The target was a DUF1311 domain-containing protein from Rhizobium, modelled with this sequence: MRIVILALGIAATISSEAPTAEPDHWQKMYLSCLSADVIVNAHRSCIPPSDLFVAAESECKGSLRLADQEIEMRHALDGAKRLARTEAWRSEVEEYRKRVIAMAVEVQINKRHCP

The starting binder was a nanobody, numbered here sequentially along its chain: AVQLQASGGGFVQPGGSLRLSCAASGFTASYQYSGWFRQAPGKEREFVSAIHLIFGWTYYADSVKGRFTISRDNSKNTVYLQMNSLRAEDTATYYCARLRARGKADPESLSSYDVWGQGTQVTVSS

The two are predicted to dock like this:
Amino acid sequence: MRIVILALGIAATISSEAPTAEPDHWQKMYLSCLSADVIVNAHRSCIPPSDLFVAAESECKGSLRLADQEIEMRHALDGAKRLARTEAWRSEVEEYRKRVIAMAVEVQINKRHCP
Amino acid sequence: AVQLQASGGGFVQPGGSLRLSCAASGFTASYQYSGWFRQAPGKEREFVSAIHLIFGWTYYADSVKGRFTISRDNSKNTVYLQMNSLRAEDTATYYCARLRARGKADPESLSSYDVWGQGTQVTVSS
Repeated sequence: MRIVILALGIAATISSEAPTAEPDHWQKMYLSCLSADVIVNAHRSCIPPSDLFVAAESECKGSLRLADQEIEMRHALDGAKRLARTEAWRSEVEEYRKRVIAMAVEVQINKRHCP
Repeated sequence: AVQLQASGGGFVQPGGSLRLSCAASGFTASYQYSGWFRQAPGKEREFVSAIHLIFGWTYYADSVKGRFTISRDNSKNTVYLQMNSLRAEDTATYYCARLRARGKADPESLSSYDVWGQGTQVTVSS
């Protein structure tokens, strides 16, 4: 019963202030694929950038698979380090998603005159 | 289209420092990377440094690692190359360039870059 309150209190622990590790090679390839695909398609349509990002995830899944394998191989014998890197990777993708969407909106407003 | 203006070159003694600037004008949202390349007389243009314009990742040629630092100022649409501990072999015309967003890009490859600025001369001599 009391565990529920402690869990909610723990949710205030912020990991967003932890130093963001520079992404590995295939992680950079995945993020670059996402951003390029979203930006190219923002030039071509007024589809909402959040939807363009979802499509980019499908287009770039090959790079994501290689990025995941890179984390697994690099930390095969250190489960705690592998978990920490995986969590950092997820946090990086979410932060970068916001930047990619913001740029796509700018493209659509300035180049497409989308509402 | 984007236009690039490179500046900050000059004459400096070995061990000295220079800061190059690459100011971008026009619509810049379509570009992923900004890069610096250099070309000495009689030599091929070679990669020096690059920065990802969205994510801030930096790239350096082995010959300049630890001596050169690339950075950006988003509010000024400008990319900088701080060059420290300059050597005679750093003498070259330095060019900035931008790489248009596309699904597969190599920020260290000369052929990946679409738009080029005019060069700025860096001369390091004793």

The site was largely helical. In the binder's CDR1 loop, Phe27 lay against target His43, Val107, Asn110 and Lys111, while Ser30 hydrogen-bonded to target His43, Gln32 to target Ser32 and Ser35, and Tyr33 to target Ser32. In CDR2, Ile54, Phe55 and Trp57 covered a mostly nonpolar target patch including Leu31, Tyr96, Val100 and Met103. In CDR3, Ala101 rested on target Ala36 and Ile39. All structures and outcomes are computed predictions, and none was tested experimentally.

## Step 1: Phe55 to Val

Changing binder Phe55 to Val was computed to be unfavorable. The ring had rested against target Leu31, Ser35, Tyr96 and Val100, and without it the binder could not be placed reliably. Valine was probably too short to span this patch.

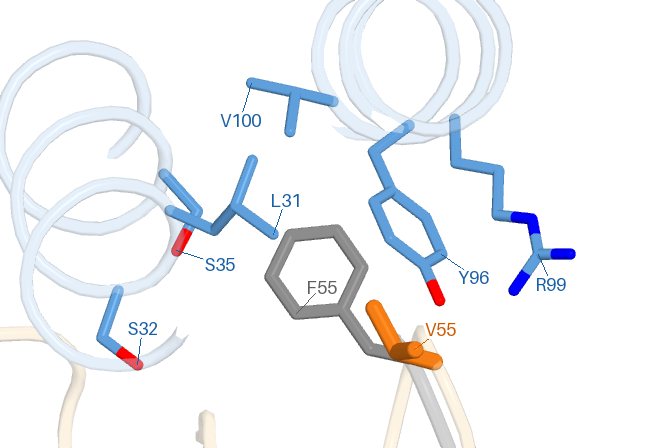
Phe55 to Val, overlaid on the earlier pose, with the old side chain gray, the new one orange and target residues, including Leu31, Tyr96 and Val100, blue. These views use one predicted model apiece and draw its polar contacts as dashes; some don't hold up in repeat predictions, and the text doesn't count them.

## Step 2: Phe55 to Pro

Binder Phe55 to Pro also scored below the starting design, and gave no dependable binding geometry. Proline removes the aromatic surface and restricts the backbone, either of which could have unsettled CDR2. Phe55 stayed.

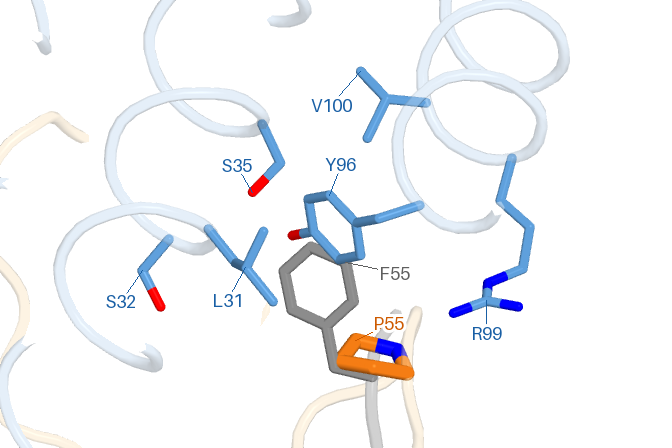
Phe55 to Pro beside target Leu31, Ser35, Tyr96 and Val100.

## Step 3: Arg102 to Trp

The modelled interaction got weaker with Arg102 to Trp in the binder's CDR3, and the substitution was dropped. Arginine had only grazed target Ser32 and Ala36, yet the variant's placement became uncertain. The bulky indole may have been hard to accommodate, but the contacts did not establish a cause.

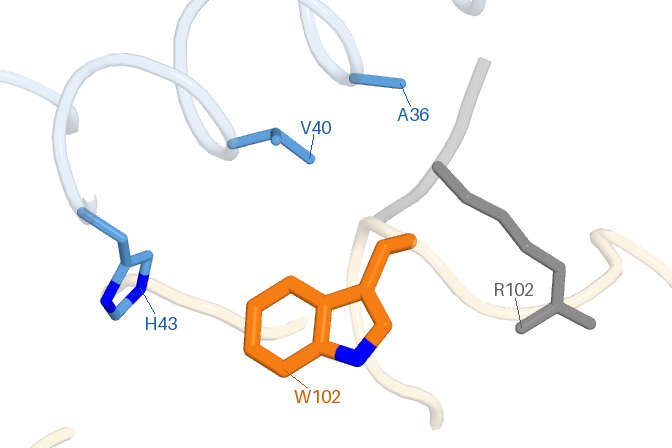
Arg102 to Trp with target Ala36, Val40 and His43.

## Step 4: Arg102 to Gln

Binder Arg102 to Gln scored about level with the starting design, which remained the working design. Glutamine just brushed target Ala36, and the unchanged result suggested that a positive charge contributed little here.

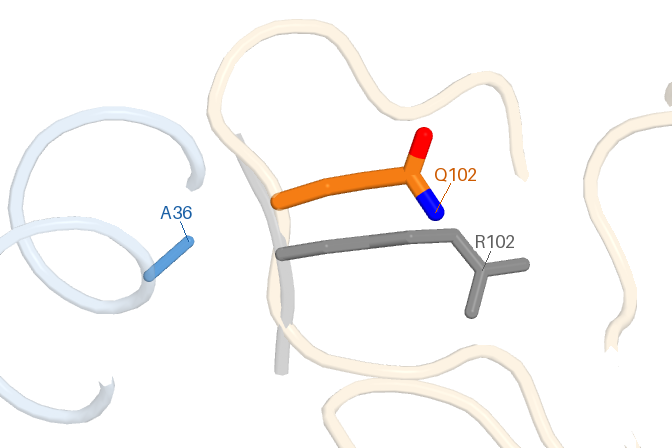
Arg102 to Gln near target Ala36.

## Step 5: Trp57 to Leu

With Trp57 to Leu in CDR2, the nanobody was less likely to bind, by the model. The indole had covered target Pro23, Lys28, Leu31 and Tyr96, whereas the leucine variant had no well-defined position on the target. A smaller hydrophobic group was apparently insufficient, and Trp57 was retained.

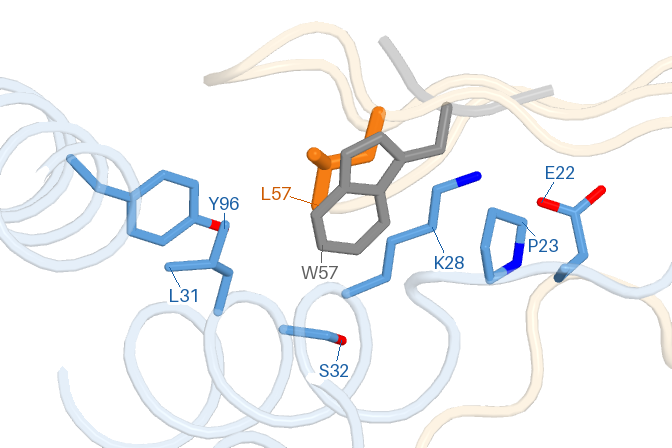
Trp57 to Leu with target Pro23, Lys28, Leu31 and Tyr96.

## Step 6: Gly103 to Ala

Gly103 to Ala in the binder's CDR3 made no appreciable difference and was not kept. Both residues only skimmed target Cys33 and Ala36, so a methyl group seemed to fit without reaching anything useful.

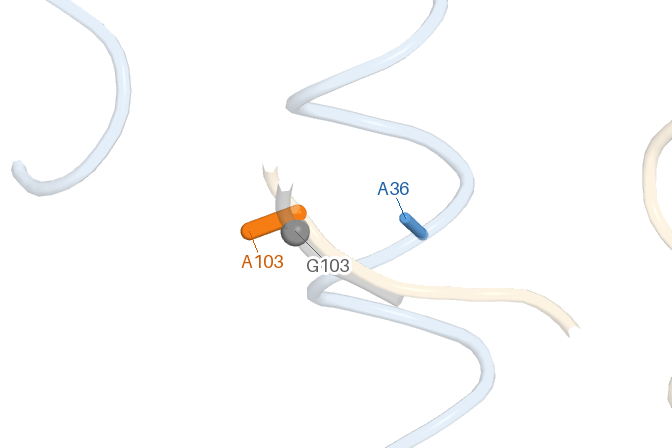
Gly103 to Ala near target Ala36, with the old binder overlaid on the new pose.

## Step 7: Gly103 to Arg

Binder Gly103 to Arg was computed to be favorable and entered the working design. Where glycine had made almost no contact, arginine lay along target Cys33 and Glu59 and formed salt bridges with target Asp37 and Glu59. Its length and positive charge probably let CDR3 use an acidic patch that had been out of reach.

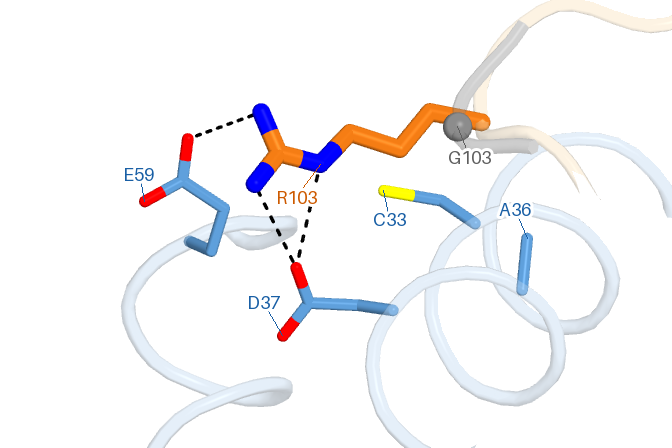
Gly103 to Arg with target Cys33, Ala36, Asp37 and Glu59.

## Step 8: Arg103 to Lys

Binder Arg103 to Lys scored about the same as the working design, so arginine stayed. Lysine kept the contact with target Cys33 and the salt bridge to Glu59, but not the bridge to Asp37, and binder Trp57 lost its contact with target Glu22. A long cationic side chain reaching Glu59 appeared to be enough.

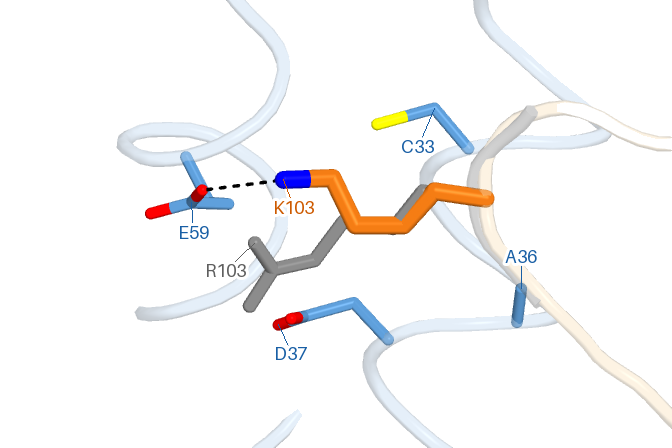
Arg103 to Lys with target Cys33, Asp37 and Glu59.

## Step 9: Ile54 to Leu

The modelled interaction got stronger with Ile54 to Leu in the binder's CDR2, and this substitution was carried forward. In the working design, isoleucine had touched target Arg99 and Met103; leucine kept these and added Val100. Elsewhere, binder Trp57 regained contact with target Tyr96, while binder Gln32 lost its hydrogen bond to target Ser35. Leucine matches isoleucine in size but branches farther from the backbone, which may have suited the shape of the patch.

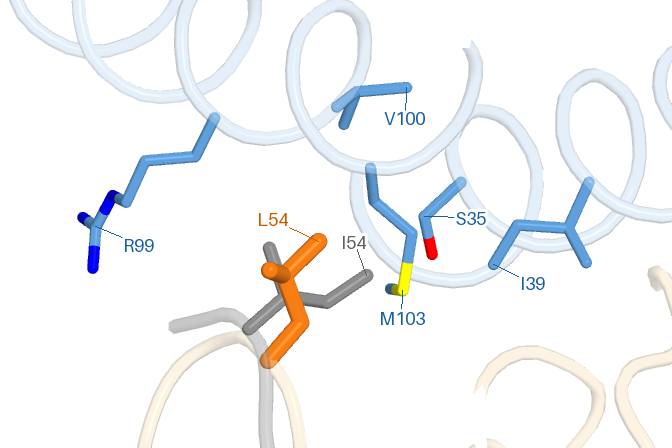
Ile54 to Leu against target Arg99, Val100 and Met103.

## Step 10: Thr58 to Tyr

Thr58 to Tyr in the binder's CDR2 scored below the working design and was set aside. Either residue made the same backbone hydrogen bond to target Glu22, so the contacts did not explain the decline.

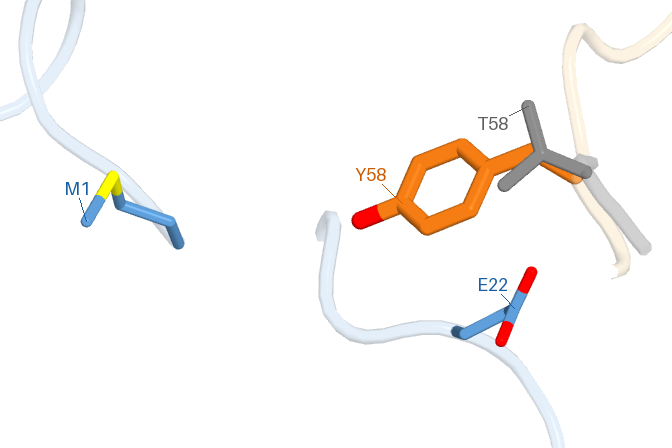
Thr58 to Tyr with target Met1 and Glu22.

## Step 11: Leu54 to Glu

Binder Leu54 to Glu was computed to be strongly unfavorable. Glutamate formed a salt bridge with target Arg99 and still touched Met103, but gave up Val100. Binder Phe55 also lost contact with target Ser35 and Val100, as did binder Trp57 with target Tyr96. The ion pair apparently could not repay the cost of putting a charge into a nonpolar cluster, and Leu54 was kept.

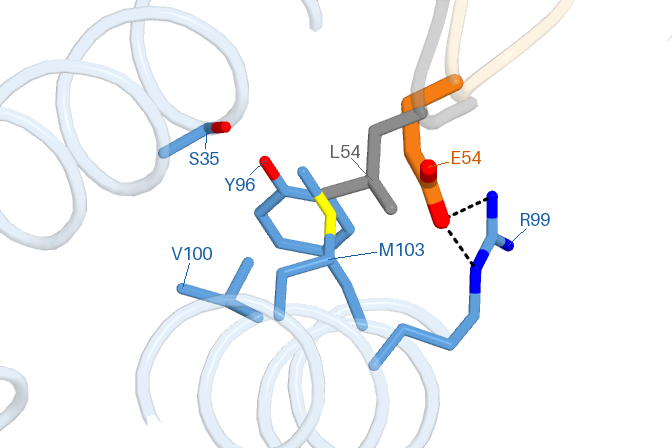
Leu54 to Glu with target Tyr96, Arg99, Val100 and Met103.

## Step 12: Trp57 to Arg

By the model, Trp57 to Arg made the nanobody much less likely to bind. Tryptophan had spread across target Glu22, Pro23, Lys28, Leu31 and Tyr96; with arginine, no trustworthy complex emerged, despite the nearby glutamate. Together with the leucine result, this pointed to a need for a broad aromatic face. The working design was unchanged.

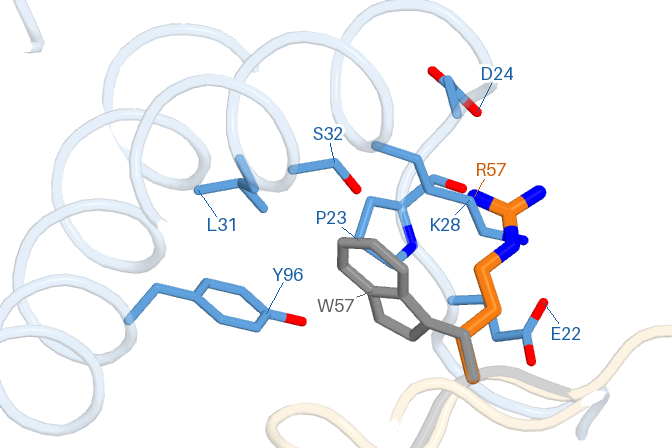
Trp57 to Arg, overlaid on the earlier pose, with target Glu22, Pro23, Lys28, Leu31 and Tyr96.

## Step 13: Gln32 to His

Gln32 to His in the binder's CDR1 weakened the modelled interaction and was not adopted. Glutamine had hydrogen-bonded to the backbone of target Ser32, whereas histidine leaned on target Ser35 and Ala36 instead. The stiffer ring probably could not present a donor in the same place.

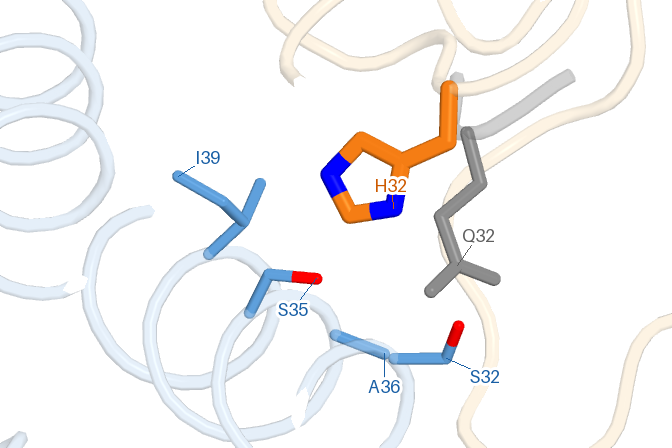
Gln32 to His with target Ser32, Ser35, Ala36 and Ile39.

## Step 14: Ser30 to Leu

The variant with Ser30 to Leu in the binder's CDR1 scored above the working design and replaced it. Serine had both touched and hydrogen-bonded to target His43. Leucine gave up that bond but lay against His43 and target Ile39, and the added nonpolar contact likely outweighed the loss.

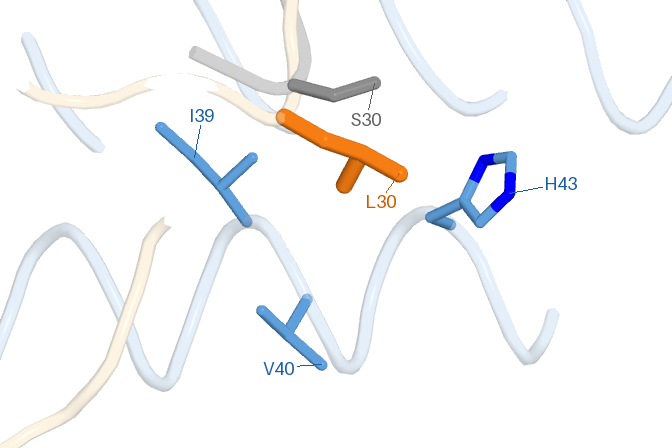
Ser30 to Leu beside target Ile39, Val40 and His43.

## Step 15: Phe55 to Ile

Binder Phe55 to Ile scored far below the working design, and phenylalanine was retained. Isoleucine kept target Leu31 and Tyr96 and picked up Ser32, but lost Ser35 and Val100. Binder Trp57 also lost its packing and hydrogen bond with target Tyr96. New contacts from binder Phe27, Leu54 and Ala101, to target Asn110, Tyr96 and Ile39 respectively, did not compensate. As with valine and proline, a smaller aliphatic group seemed unable to stand in for the flat ring.

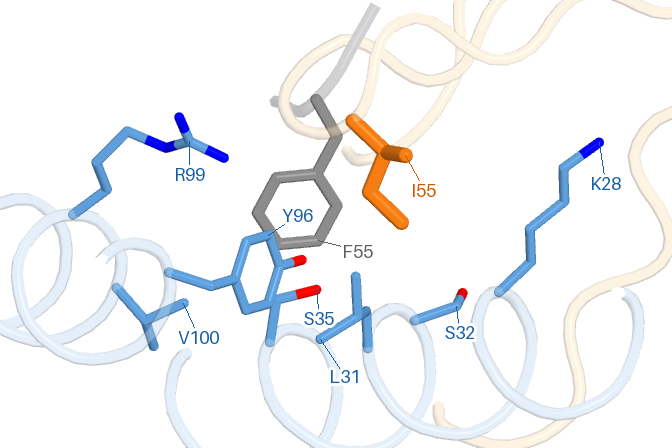
Phe55 to Ile with target Leu31, Ser32, Ser35, Tyr96 and Val100.

## Step 16: Arg103 to Tyr

The modelled interaction got much weaker with binder Arg103 to Tyr, which was discarded. Tyrosine lay against target Cys33, Asp37 and Glu59 and hydrogen-bonded to Asp37, but the salt bridges were gone. Binder Gln32 lost a hydrogen bond to target Ser32, although binder Phe27 gained contact with target Val107 and Asn110, and binder Leu30 with Val107. Since lysine had been tolerated, the missing positive charge was the likeliest cause.

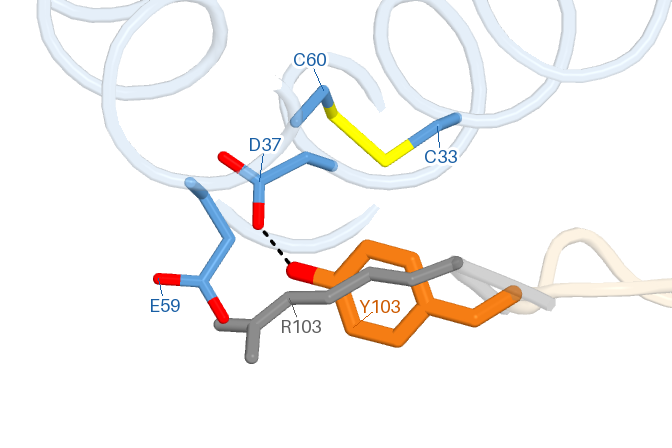
Arg103 to Tyr with target Cys33, Asp37, Glu59 and Cys60.

## Final design and site preferences

The best design combined Gly103 to Arg, Ile54 to Leu and Ser30 to Leu. It scored far above the start, and its interface was predicted with confidence.

Its sequence was: AVQLQASGGGFVQPGGSLRLSCAASGFTALYQYSGWFRQAPGKEREFVSAIHLLFGWTYYADSVKGRFTISRDNSKNTVYLQMNSLRAEDTATYYCARLRARRKADPESLSSYDVWGQGTQVTVSS

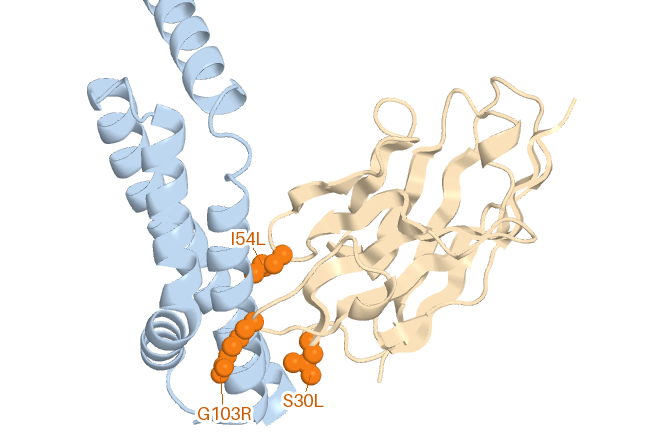
The final complex, with the target pale blue, the binder pale orange and side chains that differ from the start as orange spheres.

The predictions favored a binder with a nonpolar, aromatic CDR2: Leu54 against target Val100 and Met103, Phe55 across target Leu31, Ser35, Tyr96 and Val100, and Trp57 reaching from the target's Glu22–Pro23 loop to Tyr96. In CDR3, they favored a long positive side chain at position 103, arginine or lysine, facing the acidic patch of target Asp37 and Glu59. In CDR1, they favored leucine at position 30 against target Ile39 and His43, and glutamine at position 32 hydrogen-bonding to target Ser32. Binder Phe27, Tyr33 and Ala101 also made contacts but were never varied.

The substitutions to avoid, by the model, were those that removed the aromatic rings at binder positions 55 or 57, put an acid at 54, or took the positive charge from 103. Introducing tryptophan at 102, tyrosine at 58 or histidine at 32 was also computed to be unfavorable.